# Reading a minibinder's interface with a contactin-associated protein

A tyrosine sits on a short helix of the target, flanked by loops that offer an isoleucine on one side and an aspartate on the other. This site belongs to contactin-associated protein like 5-1-like from Asterias, and the sequence shown may be a single domain of it.

Target sequence: MTNIPPTISGQVIAVDSDPYDVNINYSIPMEQITSLIDQSTKCYQILTAECKNAKIYDGENQLAWWVSRDGARMPNWGGATTIKGCFCYATDNCVSGNRCNCGANVRASDGGRMDDRTKLPVSALHFGSAAPPKEMSYRIENLMCYTQVP

Starting minibinder, 79 residues: SEVEERIAGFAEGLAKANPRIAKDPEFLERLVLSLQKSYEENGRLSPEKAEEIIRRLLKRSKKDDPKTLEEAFRIFRSQ

Predicted structure:
Amino acid sequence: MTNIPPTISGQVIAVDSDPYDVNINYSIPMEQITSLIDQSTKCYQILTAECKNAKIYDGENQLAWWVSRDGARMPNWGGATTIKGCFCYATDNCVSGNRCNCGANVRASDGGRMDDRTKLPVSALHFGSAAPPKEMSYRIENLMCYTQVP
Amino acid sequence: SEVEERIAGFAEGLAKANPRIAKDPEFLERLVLSLQKSYEENGRLSPEKAEEIIRRLLKRSKKDDPKTLEEAFRIFRSQ
């Protein structure tokens, strides 16, 4: 198993502006990351948001997203890239019945493992409506890649 | 893993047996993801939790008629 940390790996970072955009930088060139992913059978990366009153989805309207390796705005926040919603929505267990846990006037968390090798690693994040007095922070973890037993 | 292969085999078998499911790739992705999450959280793929997940997802997609439920449980148990 090989891990590729982003420069901010594991840091909890507060969203302090609307809009908020950040590039996710890695310690090695993207060409090398792409080669690693191509040689791997599985890769995943974990992206987590902690929130109060800040939304990732407002109904069907996406307000926060991650950006794929190739620059595409992605519809998921954890889980599967074909599902428009957060990890809890993909697994049908959101606490509020919305597309995400985030958005209520209680502390909540959204995110989890993302494993689409054609879209990883996360290259950027966008938050459209999360600045104070709303609360939103995020944490992104290492790209993890491995091969099954030969 | 062996469990991951069993989950994939179940999803494939269900899609082959049921055309309404085969035409719903979102259902299939939710099924695989939810069963994998359950395995990761519990260290095993509990039949009781797996059947709860299957029932809930079929209900969500409005495919929870008794025949589809029986078919899905039968195929799962055969994996």

Every structure and binding verdict here comes from computation, not measurement.

At the start, the binder meets the target mainly through helix 3, while Arg56 and Arg60 of helix 4 reach target Asp92. Each variant is made from, and compared with, the working design, meaning the best one so far.

## 1. R30V

Binder Arg30, on helix 3, lies against target Ile83, Tyr89 and Ala90 and hydrogen-bonds to the Tyr89 backbone. Changing it to valine is predicted to be harmful, and the starting design stays. No reliable bound arrangement emerges, but a short hydrocarbon side chain cannot donate that hydrogen bond, which may explain the loss.

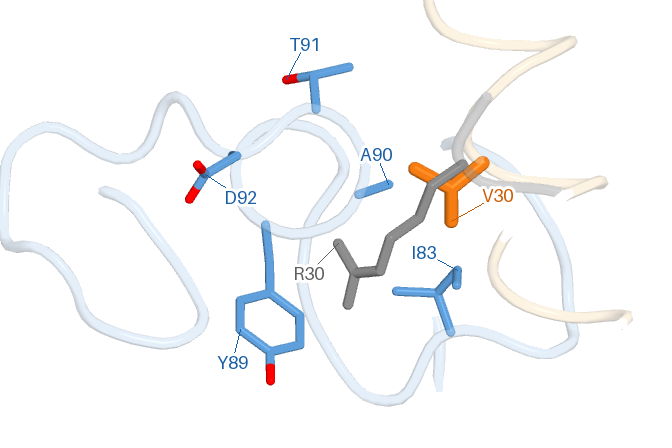
R30V beside target Ile83, Tyr89, Ala90 and Asp92, with the old side chain gray, the new one orange and target residues blue. Here and below, any dashes link polar atoms that lie close in one sampled model; the text goes by what most predictions agree on, which may be fewer bonds.

## 2. K37A/R56H

Binder Lys37, on helix 3, touches target Phe87 and Thr91, while binder Arg56 touches target Asp92. This variant is predicted to bind more weakly and is set aside. Its placement is uncertain. Both mutations shorten a side chain and give up positive charge, so either could be responsible.

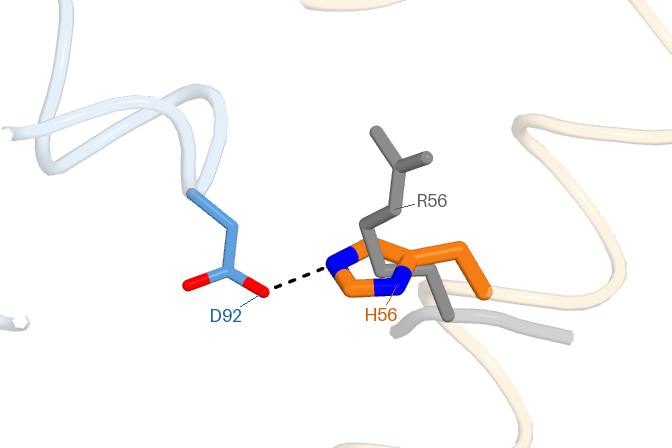
R56H beside target Asp92.

## 3. K37E/E40I

Binder Lys37, next to target Phe87 and Thr91, now reverses its charge, and binder Glu40, which forms a salt bridge with target Arg113, becomes isoleucine. The pair is predicted to be harmless but brings no gain, so the working design is unchanged. The new contacts cannot be assigned with confidence. Neither the lysine's charge nor that salt bridge seems essential here, although opposing effects could cancel.

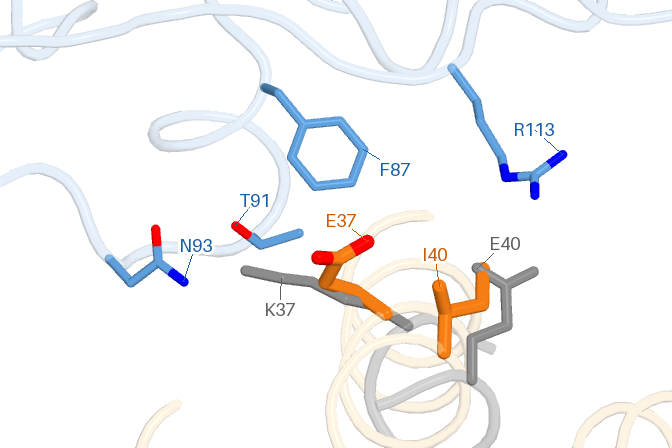
K37E/E40I with target Phe87, Thr91, Asn93 and Arg113.

## 4. S34T

Binder Ser34, in the middle of helix 3, only grazes target Ala90 and Thr91. With threonine there, the binder is predicted to bind much more tightly, and this becomes the working design.

Thr34 rests against target Thr91. Elsewhere, binder Glu26 gains hydrogen bonds to target Tyr89 and the Lys84 backbone, and binder Arg30 gains a salt bridge to target Asp92. The salt bridge from binder Glu4 to target Lys42 disappears. Threonine keeps serine's hydroxyl and adds a methyl group, which probably fills a small gap and helps seat the whole helix.

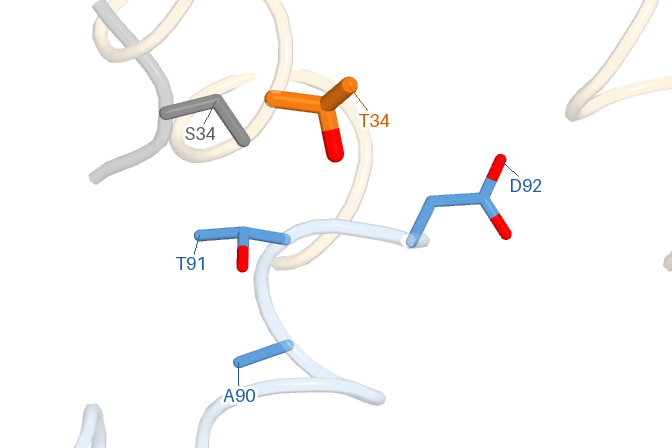
S34T beside target Ala90, Thr91 and Asp92.

## 5. E2R/K37H

Binder Glu2 lies in a loop with no lasting target contact, and binder Lys37 now touches only target Thr91. Together the mutations are predicted to be helpful, and both are carried forward.

His37 contacts target Phe87 as well as Thr91, while Arg2 still has no steady partner. Hydrogen bonds appear from binder Glu29 to target Thr82 and from binder Thr34 to the target's Ala90 backbone, though binder Arg30 loses its contact with Ala90. The compact histidine ring may fit this surface better than a flexible lysine, but its effect cannot be separated from the charge change at position 2.

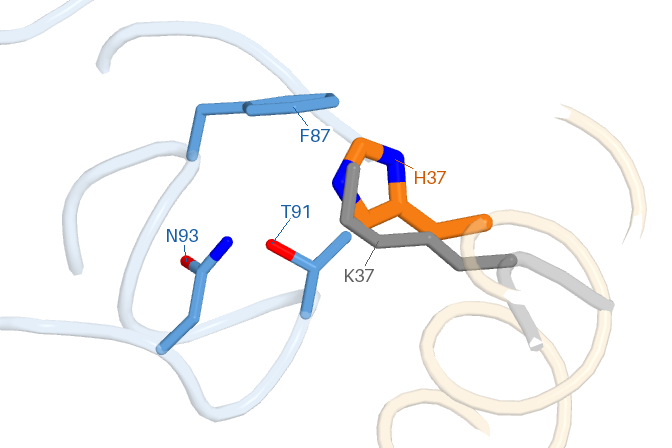
K37H beside target Phe87, Thr91 and Asn93.

## 6. E29Y/R56T

Binder Glu29, on helix 3, touches target Ala80 and Ile83 and hydrogen-bonds to Thr82. Binder Arg56 now forms a salt bridge with target Asp92. Replacing both is predicted to be very harmful, and neither mutation is kept. There is no dependable pose to inspect. Tyrosine may crowd the target loop, and threonine cannot supply the charge that paired with Asp92.

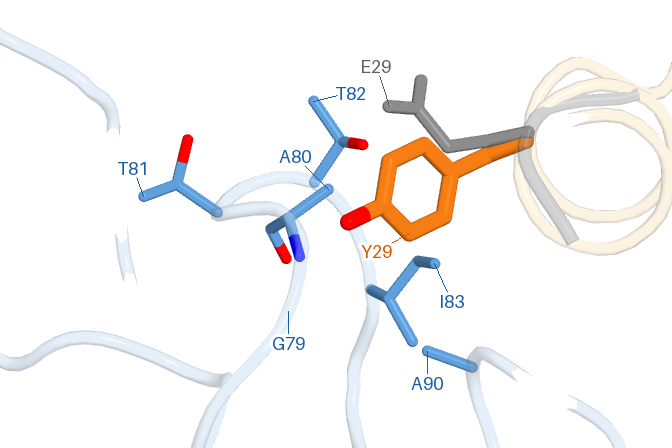
E29Y laid onto the earlier design's pose, near target Ala80, Thr82 and Ile83.

## 7. R30W/L57Y

Binder Arg30 spans target Ile83, Tyr89 and Asp92, while binder Leu57, on helix 4, leans on the same aspartate. With aromatic rings at both positions, the variant is predicted to bind far more weakly and is dropped. Its position on the target is unresolved. Losing the arginine's salt bridge and adding bulk around Asp92 are both plausible causes.

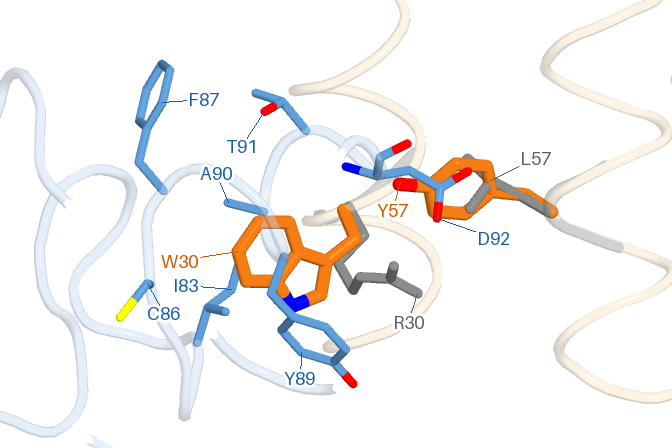
R30W/L57Y laid onto the earlier design's pose, near target Ile83, Tyr89 and Asp92.

## 8. E26R

Binder Glu26, early in helix 3, touches target Ile83 and hydrogen-bonds to Tyr89 and the Lys84 backbone. Reversing its charge is predicted to be strongly harmful, so glutamate stays. No convincing complex is modelled. A carboxylate can accept hydrogen bonds from a backbone amide and a tyrosine hydroxyl, a job arginine is ill suited to. Nearby target Lys84 and Arg99 may also repel it.

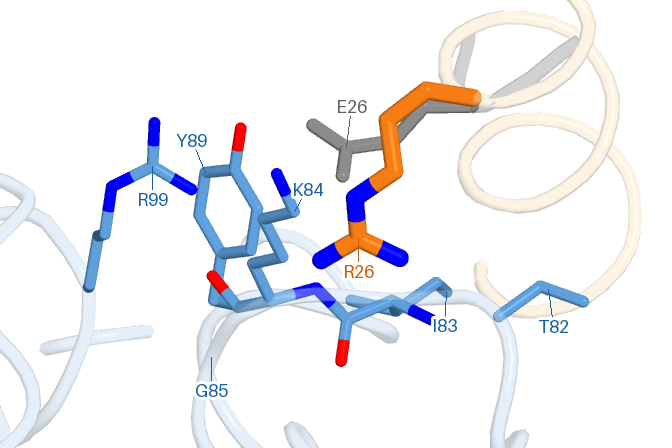
E26R laid onto the earlier design's pose, near target Lys84, Tyr89 and Arg99.

## 9. R30L/R60V

Binder Arg30 and Arg60 each form a salt bridge with target Asp92, approaching from different helices. Making both hydrophobic is predicted to weaken binding greatly, and the working design stands. Although the geometry is uncertain, the likely cost is that Asp92 loses much of its charge compensation.

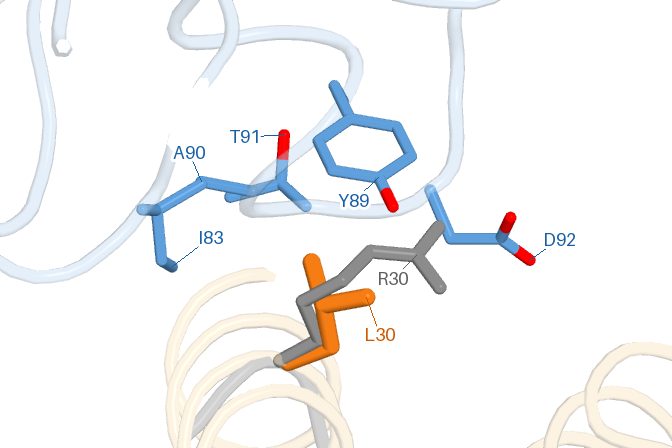
R30L laid onto the earlier design's pose, near target Ile83, Tyr89 and Asp92.

## 10. E29S/F73L

Binder Glu29 contacts target Ala80, Thr82 and Ile83, whereas binder Phe73, on helix 5, has no persistent target contact. This variant is predicted to bind much more tightly and becomes the working design.

Ser29 keeps the hydrogen bond to Thr82 and the contact with Ile83, and Leu73 stays out of the interface. Binder Pro25 and Glu26 now touch target Thr82, and binder His37 gains a hydrogen bond to target Asn93. A smaller polar residue may let the helix settle closer to the loop. F73L could also contribute through the binder's own packing, so the credit belongs to the pair.

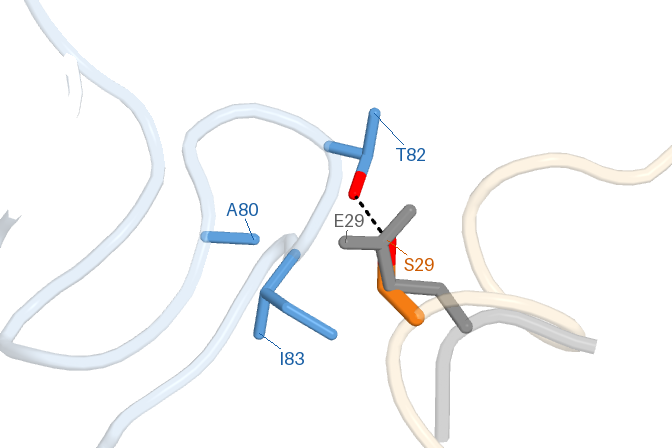
E29S beside target Ala80, Thr82 and Ile83.

## 11. L33I

Binder Leu33, on helix 3, rests on target Ala90. Swapping it for its isomer isoleucine is predicted to be harmful, and leucine is retained.

Ile33 reaches target Gly79 and Ala80 as well as Ala90, and binder His37 picks up target Phe87. However, His37 loses its hydrogen bond to target Asn93, and binder Glu26 leaves target Thr82. Branching closer to the backbone may nudge the helix out of position, so that local gains come at a cost farther along it.

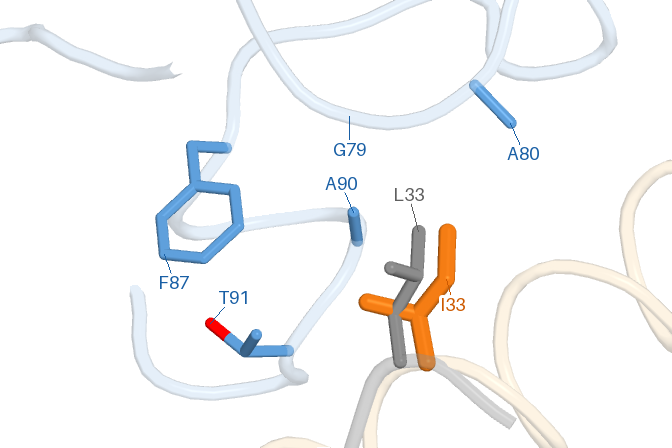
L33I beside target Gly79, Ala80, Phe87 and Ala90.

## 12. R30W/L57N

Binder Arg30, which engages target Ile83, Tyr89 and Asp92, becomes tryptophan, and binder Leu57, against Asp92, becomes asparagine. The combination is predicted to be very harmful and is discarded, with no trustworthy pose. Tryptophan fares badly whether position 57 is large or small, which casts suspicion on R30W, though both variants also remove Leu57.

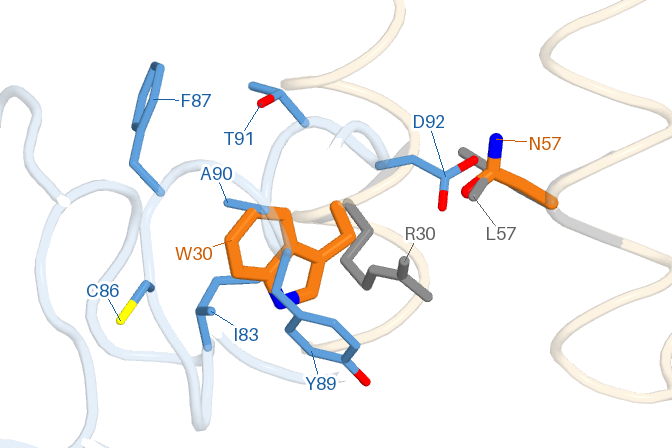
R30W/L57N laid onto the earlier design's pose, near target Ile83, Tyr89 and Asp92.

## 13. R30I/H37N

Binder Arg30 bonds to target Tyr89 and Asp92, and binder His37 touches target Thr91 and hydrogen-bonds to Asn93. The variant is predicted to bind far more weakly and is not kept. Its contacts remain unclear. Isoleucine cannot make the arginine's polar bonds, and asparagine may be too short to stand in for histidine.

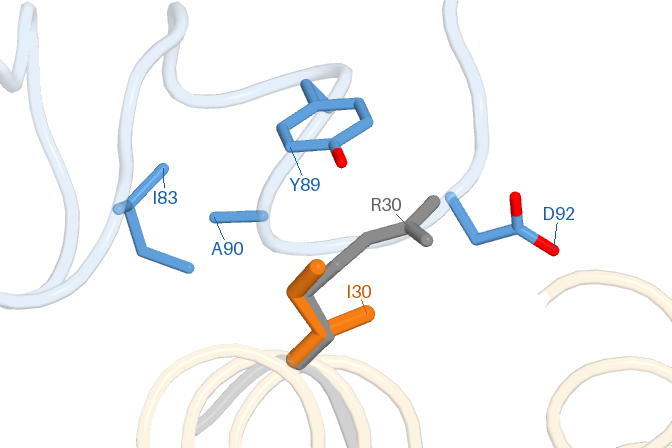
R30I laid onto the earlier design's pose, near target Ile83, Tyr89 and Asp92.

## 14. R30Q/L57M

Binder Arg30 and Leu57, both in contact with target Asp92, become polar glutamine and hydrophobic methionine, respectively. These mutations are predicted to be strongly harmful, leaving the working design in place. The binder finds no well-defined position. Glutamine can donate hydrogen bonds but lacks arginine's reach and charge, so polarity alone may be insufficient, although methionine could share the blame.

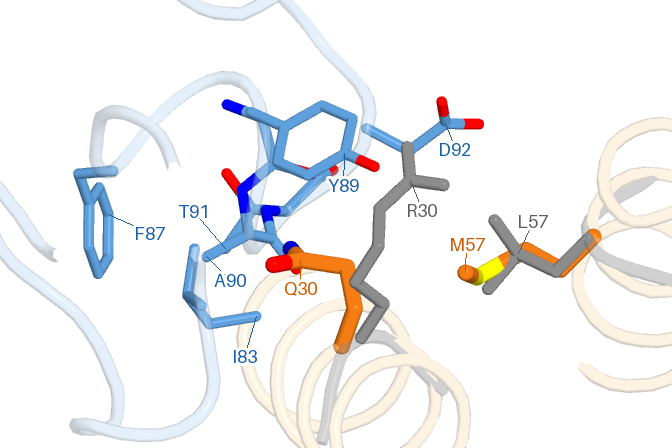
R30Q/L57M laid onto the earlier design's pose, near target Ile83, Tyr89 and Asp92.

## 15. H37I

Binder His37 lies against target Thr91 and hydrogen-bonds to Asn93. Isoleucine here is predicted to be very harmful by itself, so histidine remains. No reliable pose shows why, but a branched hydrocarbon offers neither a flat ring nor hydrogen-bonding nitrogens, and probably suits this polar patch poorly.

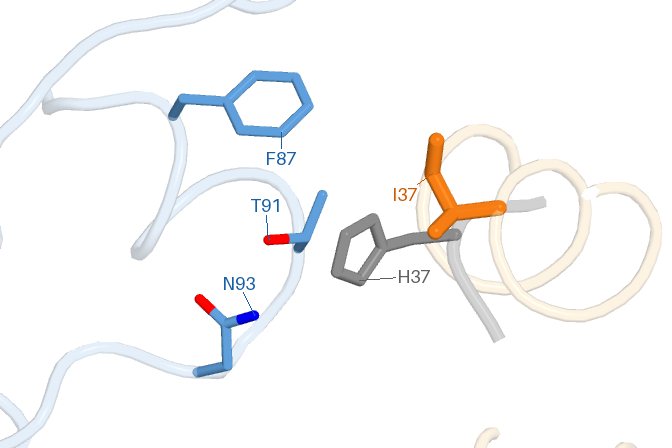
H37I beside target Phe87, Thr91 and Asn93.

## 16. E26D

Binder Glu26 touches target Thr82, Ile83 and Tyr89, with hydrogen bonds to Tyr89 and the Lys84 backbone. Shortened to aspartate, it gives a variant that is predicted to bind much more weakly and is set aside.

Asp26 keeps the hydrogen bonds and the contact with Tyr89, but no longer lies against Thr82 or Ile83. Binder His37 also loses its bond to target Asn93. Since the charge is unchanged, glutamate's extra methylene appears to matter for both packing and spacing.

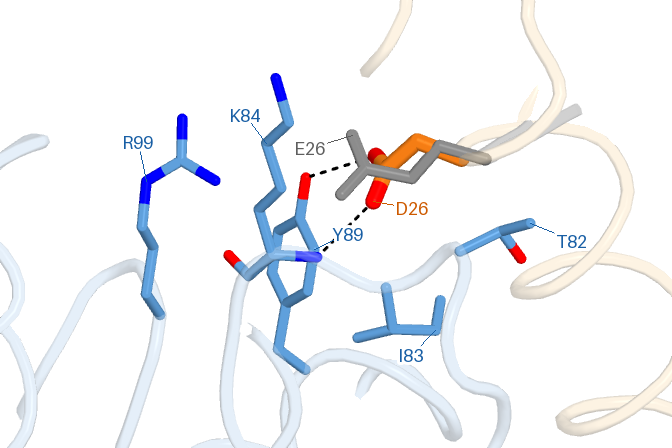
E26D beside target Thr82, Ile83, Lys84 and Tyr89.

## 17. L33F/H37N

Binder Leu33 contacts target Ala90, and binder His37 contacts target Thr91 and Asn93. Mutating both is predicted to be very harmful, and the working design holds.

Phe33 spreads over target Gly79, Ala80, Phe87 and Ala90, and binder Glu40 forms a salt bridge with target Arg113. Asn37 touches Thr91 without bonding to Asn93, and binder Glu26 loses target Thr82. These losses echo L33I and suggest a similar displacement, though the mutations cannot be judged separately.

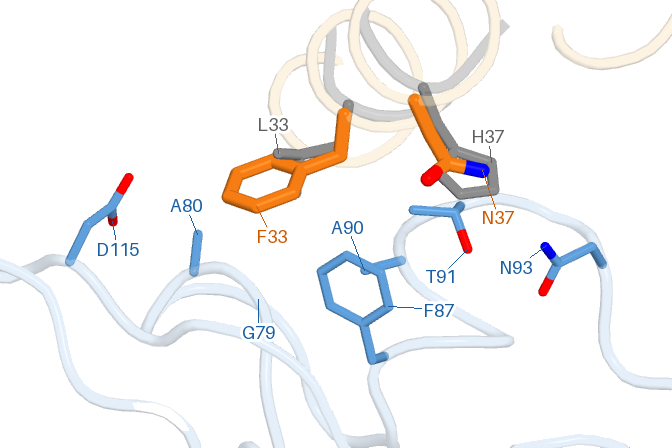
L33F/H37N with target Gly79, Ala80, Phe87, Ala90, Thr91 and Asn93.

## 18. R30M

Binder Arg30 runs along target Ile83 and Tyr89, bonding to the Tyr89 backbone and Asp92. The methionine variant is predicted to bind far more weakly and is rejected. Its pose is uncertain. Methionine preserves a long, flexible chain, so the result points to arginine's charged, hydrogen-bonding tip as the missing feature.

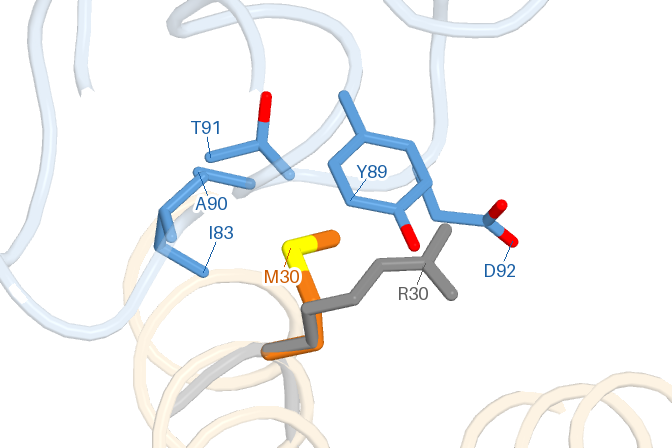
R30M laid onto the earlier design's pose, near target Ile83, Tyr89 and Asp92.

## The final design

The best design overall is variant 10, which carries E2R/E29S/S34T/K37H/F73L. It is predicted to bind much more tightly than the start, with a confidently modelled interface.

Final sequence: SRVEERIAGFAEGLAKANPRIAKDPEFLSRLVLTLQHSYEENGRLSPEKAEEIIRRLLKRSKKDDPKTLEEALRIFRSQ

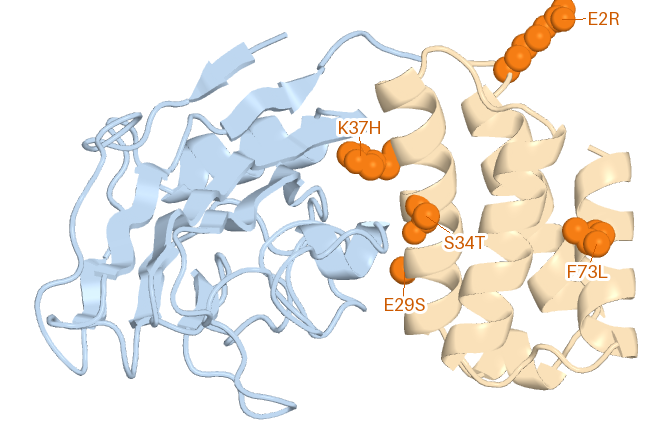
The whole final complex, with the target pale blue, the binder pale orange and side chains that differ from the start as orange spheres.

## What this target wants from a binder

The predictions favor a closely fitted helix 3 anchored by Glu26 and Arg30. Position 26 wants an acid long enough to lie along target Thr82 and Ile83 while bonding to Tyr89 and the Lys84 backbone. Position 30 wants arginine, which combines packing, a backbone hydrogen bond and a salt bridge to target Asp92. Binder Arg56, Leu57 and Arg60 also surround that aspartate, though none is tested alone.

Along helix 3, the predictions favor threonine at 34 against target Thr91, leucine at 33 over target Ala90, and histidine at 37 reaching target Asn93. A small hydroxyl side chain at 29 appears to suit target Thr82, with the caveat that it arrives together with F73L.

They disfavor uncharged replacements for Arg30, a shorter or positive residue at 26, and isoleucine at 33 or 37. Aromatic bulk at 29 or 33 is also suspect, on evidence from paired mutations only. Extra contact at one position is best avoided when it costs the fit along the rest of the helix.